# Substitutions in a minibinder against cytidylate kinase

The target was cytidylate kinase from the Terrabacteria group.

Target sequence: MNRIITISREFGSGGREIGRRLAEKMGIAYYDQEIITELMKRTDFAEEYVRHMEETAPIPLLPITTAHTFGSPTNYVVEQNLKFYMQESKVIRDFAEKSDCVIVGRCADYTLREMNPVRIFIYADMESKIARCRSKNSDVDALDDRELRQKIISVDKKRARYYKFYVEQVWGDKANYDLCINTSRFPEVKTIIPGLEQLVTGFGH

Starting binder, 72 residues: SEEELYEKYAKKIEELIKKVKPVNEEQSRTFKNLKEAFEFLQELPFSEAKLIHVKVLAKRFKELLEEIEKER

Co-folded model of the target and the binder:
């Protein structure tokens, strides 16, 4: 059975970098949302739809009774959301079946639950996330600190909604993970990697 | 209960699957895709998603059957 590591993370927490560096250190495959998105482009879904699904709860965003009051999504949208989740899950399983790997994002911890993954959740305080976004993510260069804070909150709310909708559990709840790491306590995320590798290799699989 | 409601729709889908006989390639592809979605849905934990999707799938299978019957 392959060694599988799943990383869920707050926006701006350094979780993607930790995943990439851990995979490099261990000499194993690395997959993140960008790689998954590129592979999903080879399906029936448009790139814009795939990117949209990464940031929103599939459907419904409101309780069924509230949806009747304010309108409901079409059957087409509901059907496409399920098809997208199904295809994403298949791609993630395929990665894990092919080799030892680190997979960052979405519901990989749940999708791969029967493969005994080491489940990691990466978080940080807000000020650390803002500072990290400024230094690492040119996509947010145009945002002031207030706008960036709202983006961080919005992204994490969407991740939590998506997870709750399909998994019926609380995203970021410590009970869903084997390791939770607060990156704010470290001067650089790369310093985490040697110890993290030791912890990960100690798990049964 | 909501679990009972799910099982009602799942049973309806199983009965509809027995009745659907596609008559062209497009219908065959749609039928295959709907069956794969239903099989995937059966593996999800019981959740709001599971109940919402099973209702939509039941409707989609019924619509496919009606489309096929119109073309006979």
């Amino acid at each position: 059975m392959n060694r599988i590591i799943t990383i869920s993370r707050e926006f701006g927490s350094g979780g993607r970098e930790i995943g990439r560096r851990l995979a490099e250190k261990m000499g194993i495959a690395y997959y993140d949302q960008e790689i998954i998105t590129e592979l999903m482009k080879r399906t029936d879904f448009a790139e814009e739809y795939v990117r949209h699904m990464e940031e929103t709860a599939p459907i419904p965003l409101l309780p069924i009774t509230t949806a009747h009051t304010f309108g409901s999504p079409t059957n087409y949208v509901v059907e496409q959301n399920l098809k997208f989740y199904m295809q994403e899950s298949k791609v993630i399983r395929d990665f894990a079946e092919k080799s030892d790997c680190v997979i960052v994002g979405r519901c990989a911890d749940y999708t791969l639950r029967e493969m005994n993954p080491v489940r990691i959740f990466i978080y940080a305080d807000m000020e650390s996330k803002i500072a990290r976004c400024r230094s690492k993510n040119s996509d947010v260069d145009a945002l002031d600190d207030r706008e960036l804070r709202q983006k961080i909150i919005s992204v994490d709310k969407k991740r939590a909604r998506y997870y709750k909708f399909y998994v019926e559990q609380v995203w970021g709840d410590k009970a869903n993970y084997d390791l939770c790491i607060n990156t704010s306590r470290f001067p650089e995320v790369k310093t985490i990697i040697p110890g993290l590798e030791q912890l990960v290799t100690g798990f049964g699989h | 209960s909501e679990e009972e409601l799910y099982e009602k729709y799942a049973k309806k889908i199983e009965e509809l699957i027995k009745k659907v006989k596609p008559v062209n390639e497009e219908q065959s592809r749609t039928f295959k895709n709907l069956k794969e979605a239903f099989e995937f849905l059966q593996e999800l934990p019981f959740s709001e998603a599971k109940l919402i999707h099973v209702k939509v799938l039941a409707k989609r299978f019924k619509e496919l059957l009606e489309e096929i019957e119109k073309e006979r």

All structures and outcomes described here were computed, and none was measured experimentally.

## A37L

The first substitution enlarged Ala37 in helix 2 of the starting binder, which had no reliable placement on the target. The variant scored far above the start and became the reference. Leu37 packed against target Glu79, Leu82, Lys83 and Met86, probably anchoring the binder by filling a nonpolar space that alanine could not.

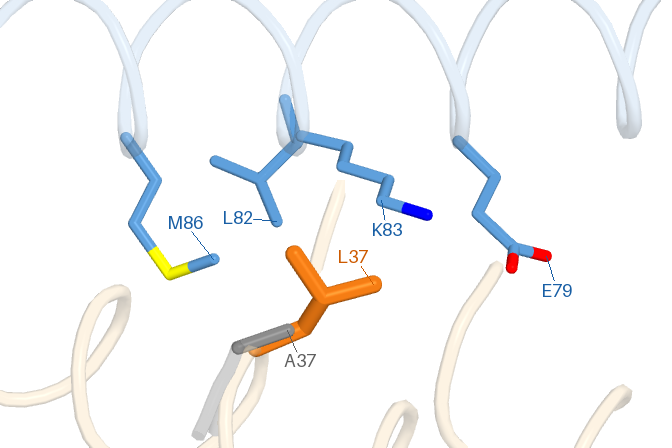
A37L, with the old side chain gray, the new one orange, and target Glu79, Leu82, Lys83 and Met86 blue. The close-ups each come from a single predicted structure, whose polar contacts are dashed; the discussion ignores those that don't recur across predictions.

## L37F and E48Q

Binder Leu37, at that same patch, became phenylalanine, while Glu48 in helix 3, which lay against target Phe165, became glutamine. The calculation strongly disfavored the pair and found no dependable binding mode. The ring may have been too bulky, but either substitution could have been responsible.

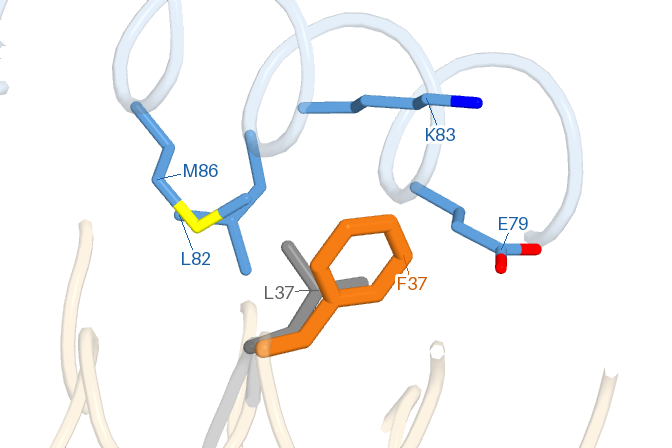
L37F beside target Glu79, Leu82, Lys83 and Met86.

## E36M and A49W

Binder Glu36 touched target Met86 and formed a salt bridge with Lys90. Binder Ala49 rested on target Phe165 and Tyr166, sharing a backbone hydrogen bond with Phe165. Replacing both was predicted to be very damaging, and the placement became uncertain. Methionine cannot keep the salt bridge, and tryptophan may have forced the backbones apart.

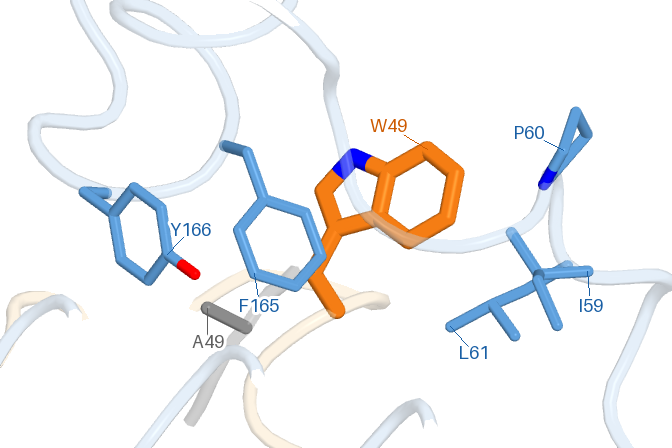
A49W near target Ile59, Pro60, Leu61, Phe165 and Tyr166.

## L34Q and K59Y

Binder Leu34 in helix 2 only grazed target Glu79, and binder Lys59 in helix 3 only grazed target Asn75. With glutamine and tyrosine there, the variant scored far below the reference and had no settled position. Such light contacts did not explain so large a loss.

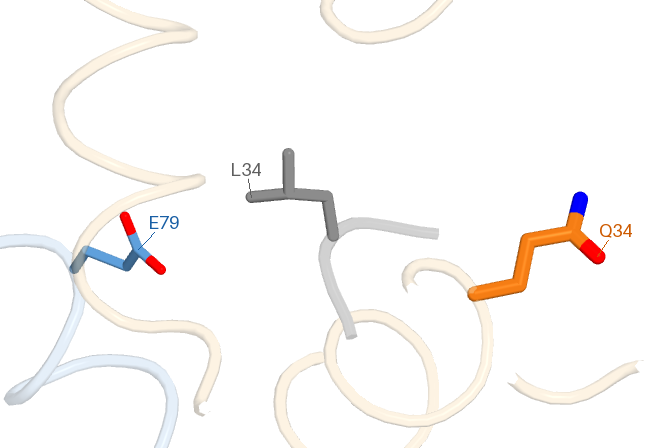
L34Q overlaid on the reference pose, near target Glu79.

## L41G and E63R

This variant removed the side chain of binder Leu41, which met target Leu82, and reversed the charge of binder Glu63, then without a lasting target contact. The modelled interaction got much weaker, with no clear docking. Glycine may have cost both packing and stability in helix 2, though its effect was not separated from arginine's.

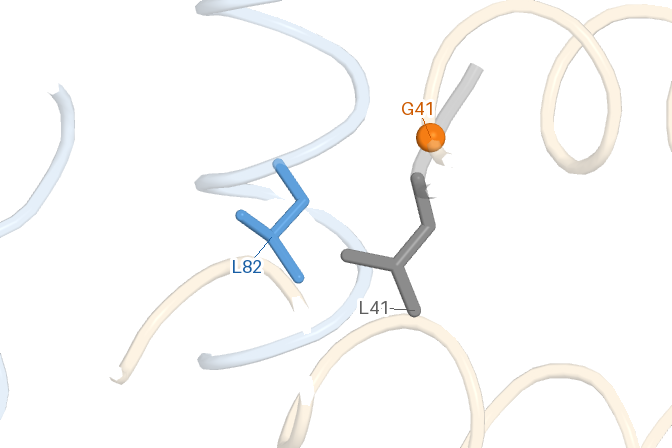
L41G next to target Leu82.

## A49E

Glutamate replaced binder Ala49, which sat on target Phe165 and Tyr166. The variant scored below the reference. Glu49 still touched Phe165 but lost the backbone hydrogen bond and the Tyr166 contact. Binder Glu48 and Ile52 also left target Phe165, while binder His53 reached it. A larger, charged side chain apparently disturbed the close approach to this aromatic surface.

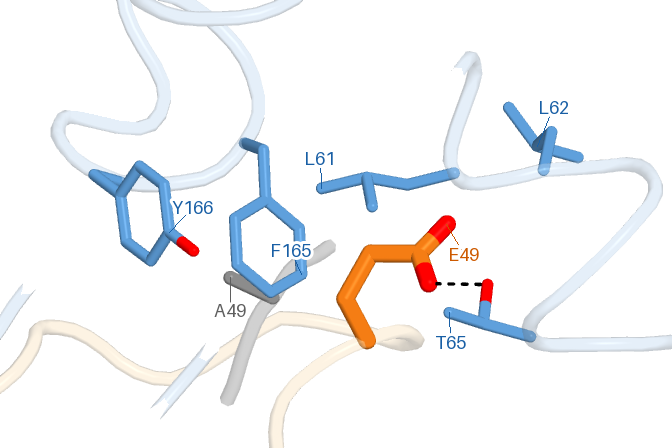
A49E among target Leu61, Leu62, Thr65, Phe165 and Tyr166.

## F40W

Binder Phe40 in helix 2, nestled among target Leu82, Tyr85, Met86 and Ser89, became tryptophan. This was predicted to be highly damaging, and no trustworthy complex emerged. Since both residues are aromatic, size or shape was the likely problem.

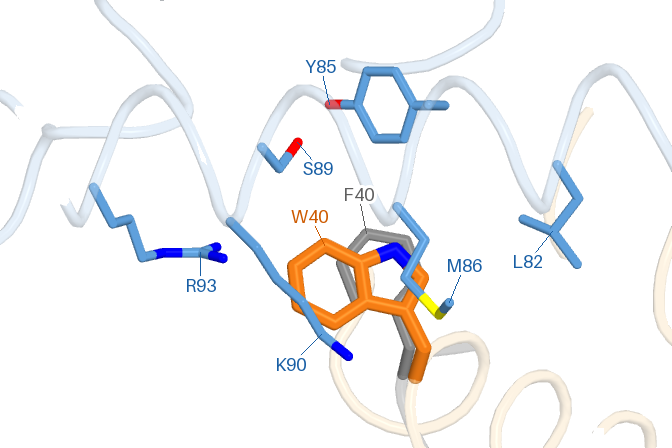
F40W with target Leu82, Tyr85, Met86, Ser89, Lys90 and Arg93.

## F46L and E67W

Binder Phe46, in a loop that brushed target Glu168, became leucine, and binder Glu67 in helix 3, which had no consistent target partner, became tryptophan. The modelled interaction got much stronger, and both substitutions joined A37L in the new reference.

Leu46 remained marginal, whereas Trp67 packed against target Phe70. Binder Thr30, Leu34 and Lys59 also settled against target Phe70, Glu79 and Asn75, respectively. Covering the target's loop phenylalanine with a broad aromatic ring was a plausible source of the gain, but neither substitution was tested alone.

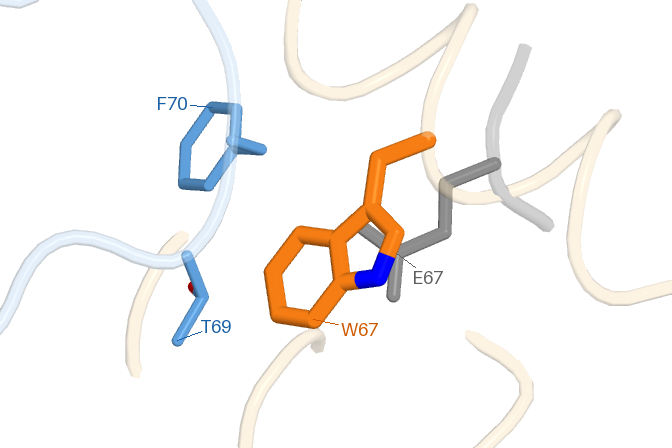
E67W beside target Thr69 and Phe70.

## N33E and L34R

Two charges entered helix 2, replacing binder Asn33, which skimmed target Lys83, and binder Leu34, which leaned on target Glu79. The pair was predicted to be tolerated, scoring about level with the reference, and was not kept. Glu33 formed a salt bridge with target Lys83, and Arg34 with target Glu79. Binder Thr30 and Arg60, however, lost their hold on target Phe70, which may have offset any benefit.

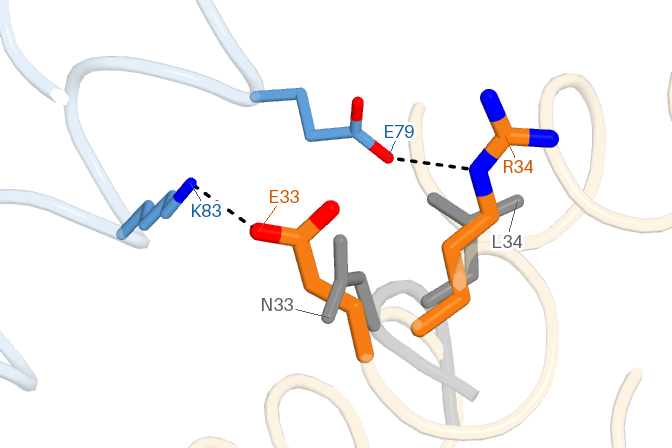
N33E and L34R with target Glu79 and Lys83.

## K70R

Binder Lys70, near the end of helix 3 and without a persistent target contact, became arginine. The modelled interaction was essentially unchanged, and the reference stayed. Arginine found no partner either, so keeping the charge outside the interface probably mattered little.

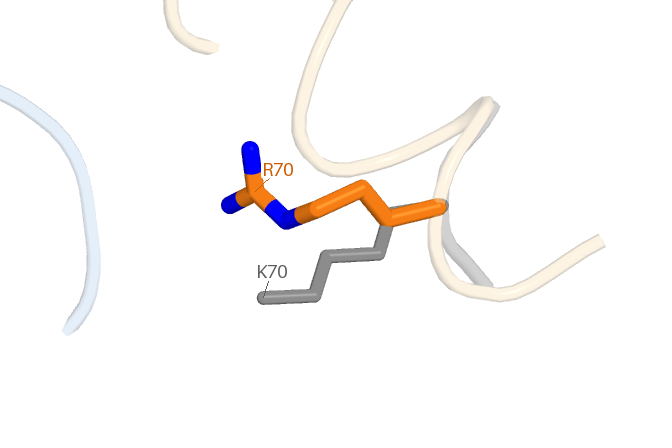
K70R on the binder, with no target residue near enough to draw.

## E63V

Valine replaced binder Glu63, which in this reference lay against target Phe70 and Gly71 and hydrogen-bonded to Asn75 and the Ser72 backbone. The variant scored far below the reference. Val63 made no stable target contact, and binder Thr30, Leu34 and Leu44 lost their packing too. Short and nonpolar, valine likely could not secure helix 3 to the target loop.

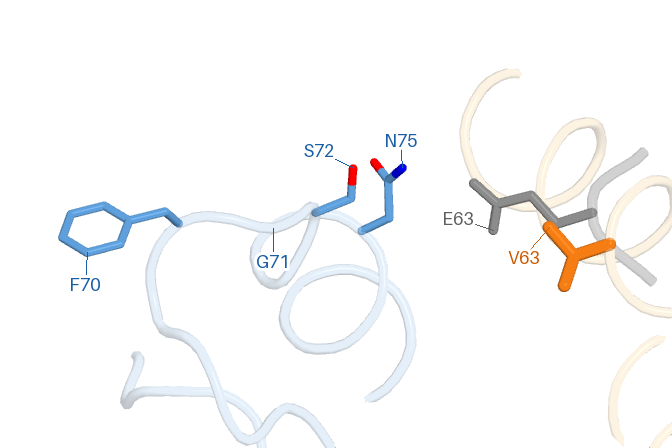
E63V near target Phe70, Gly71, Ser72 and Asn75.

## T30L and H53I

Binder Thr30 touched target Phe70, and binder His53 touched target Val78 and Leu82. Making both more hydrophobic was strongly disfavored by the calculation. Leu30 lost its contact, while Ile53 kept both partners and added target Phe165. Binder Pro45 and Ser47 gained packing with target Glu168, but binder Leu34, Leu41 and Leu44 lost theirs elsewhere. This suggested a shift at the expense of helix 2, which either substitution could have caused.

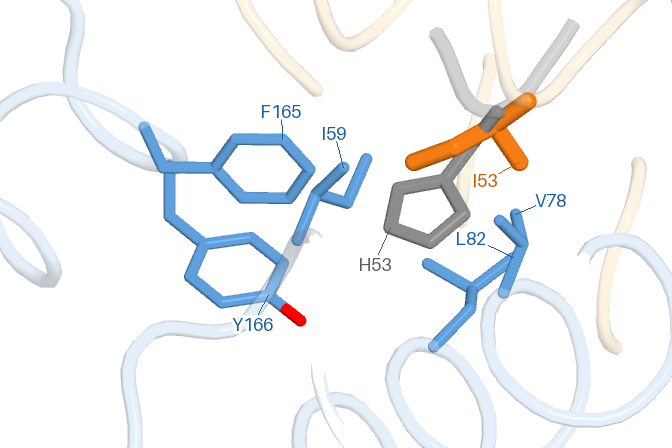
H53I among target Ile59, Val78, Leu82, Phe165 and Tyr166.

## L41W and L64A

Binder Leu41, on target Leu82, grew to tryptophan, while binder Leu64, on target Phe70, shrank to alanine. The modelled interaction became far weaker, leaving the binder's position unresolved. Crowding at one site and lost packing at the other were both plausible.

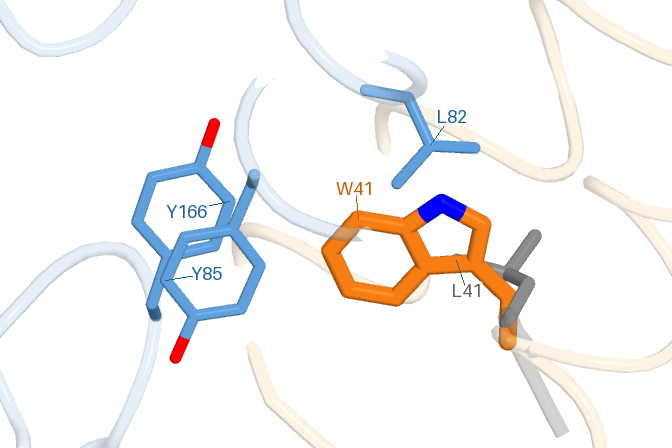
L41W overlaid on the reference pose, with target Leu82, Tyr85 and Tyr166.

## L34R

Arginine again replaced binder Leu34 against target Glu79, this time with binder Asn33 unchanged. The variant scored far below the reference and could not be placed reliably. N33E had therefore compensated for it earlier, perhaps by balancing the added charge or through its salt bridge to target Lys83.

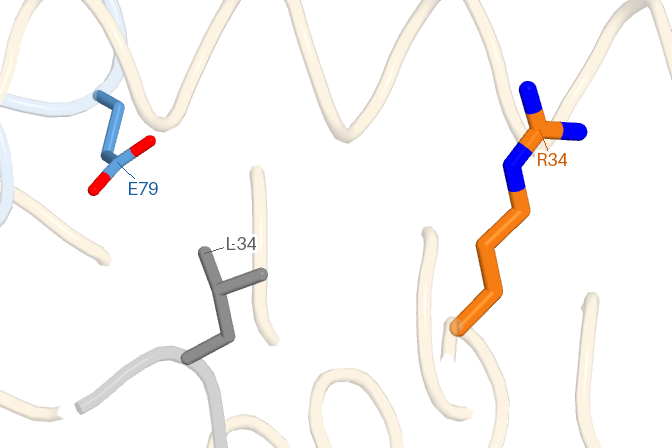
L34R overlaid on the reference pose, beside target Glu79.

## L41V

Binder Leu41, in contact with target Leu82, was shortened to valine. The substitution was predicted to be tolerated, with no clear gain, and was not carried forward. Val41 still reached Leu82, although binder Leu44 lost target Tyr85. A smaller aliphatic side chain seemed sufficient here.

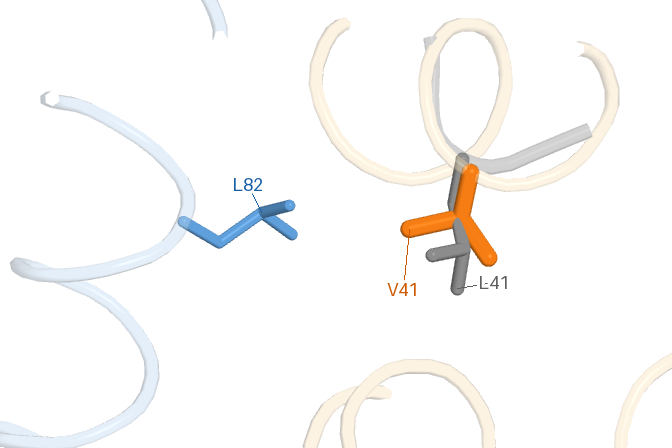
L41V next to target Leu82.

## L41Y and H53Q

Tyrosine and glutamine replaced binder Leu41 and His53, which both touched target Leu82, with the histidine also meeting target Val78. The calculation heavily disfavored the variant and gave no convincing arrangement. As with L41W, a ring at position 41 may have been too large, but a second substitution again clouded the cause.

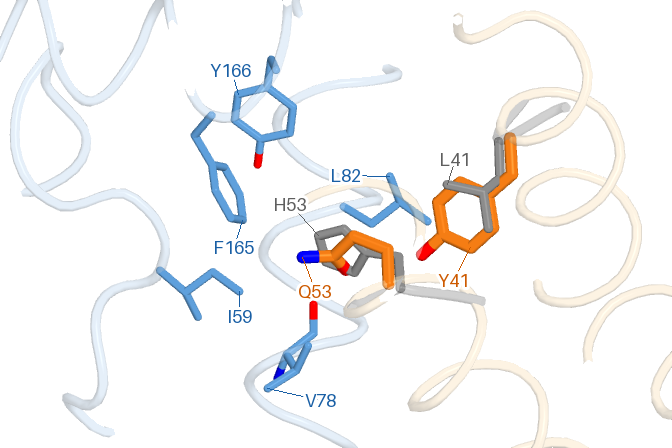
H53Q and L41Y overlaid on the reference pose, with target Ile59, Val78, Leu82, Phe165 and Tyr166.

## S47D and L64F

Binder loop residue Ser47, in glancing contact with target Phe165, Tyr166 and Glu168, became aspartate. Binder Leu64, against target Phe70, became phenylalanine. Together they were predicted to be severely damaging, and no well-defined complex remained. Repulsion from target Glu168 or crowding around Phe70 could have accounted for this.

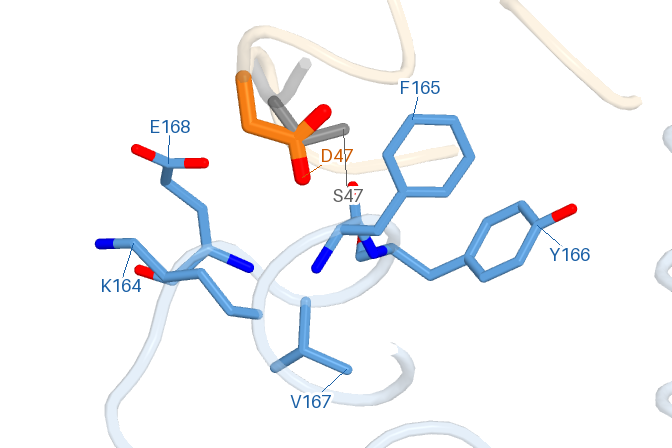
S47D overlaid on the reference pose, near target Lys164 through Glu168.

## The final design and what the predictions favored

The best design carried A37L, F46L and E67W. It scored far above the start and had a confidently predicted interface.

Final binder: SEEELYEKYAKKIEELIKKVKPVNEEQSRTFKNLKELFEFLQELPLSEAKLIHVKVLAKRFKELLEWIEKER

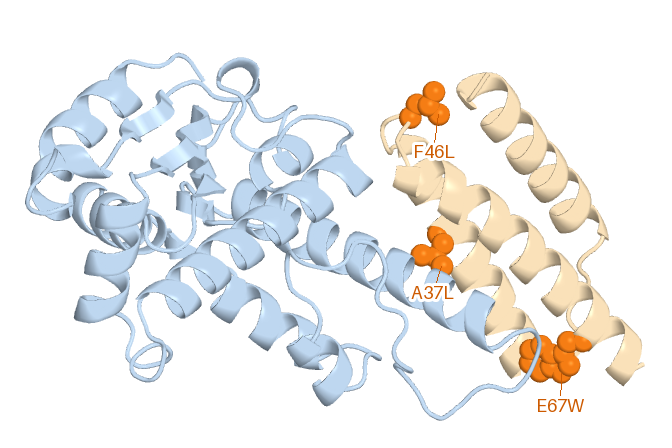
The final complex, with the target pale blue, the binder pale orange and the substituted side chains as orange spheres.

The predictions favored closely fitted nonpolar side chains against the target helix bearing Leu82 and Met86. On the binder, this meant leucine at 37, phenylalanine rather than tryptophan at 40, and leucine or valine at 41. Binder His53 packed alongside, while binder Glu36 and Arg60 formed flanking salt bridges with target Lys90 and Glu79, respectively.

Two aromatic patches completed the site. At target Phe165 and Tyr166, the calculation preferred a small residue, binder Ala49, with its backbone hydrogen bond. Target Phe70 was surrounded by binder Thr30, Arg60, Glu63, Leu64 and Trp67, and the hydrogen-bonding glutamate at 63 was strongly preferred to valine.

The clearest substitutions to avoid were F40W, A49E, E63V and L34R without N33E. Paired substitutions also argued, less directly, against rings at binder positions 37, 41, 49 and 64, glycine at 41 and alanine at 64. New salt bridges or extra hydrophobic contact brought no predicted advantage in variants that gave up packing around target Phe70.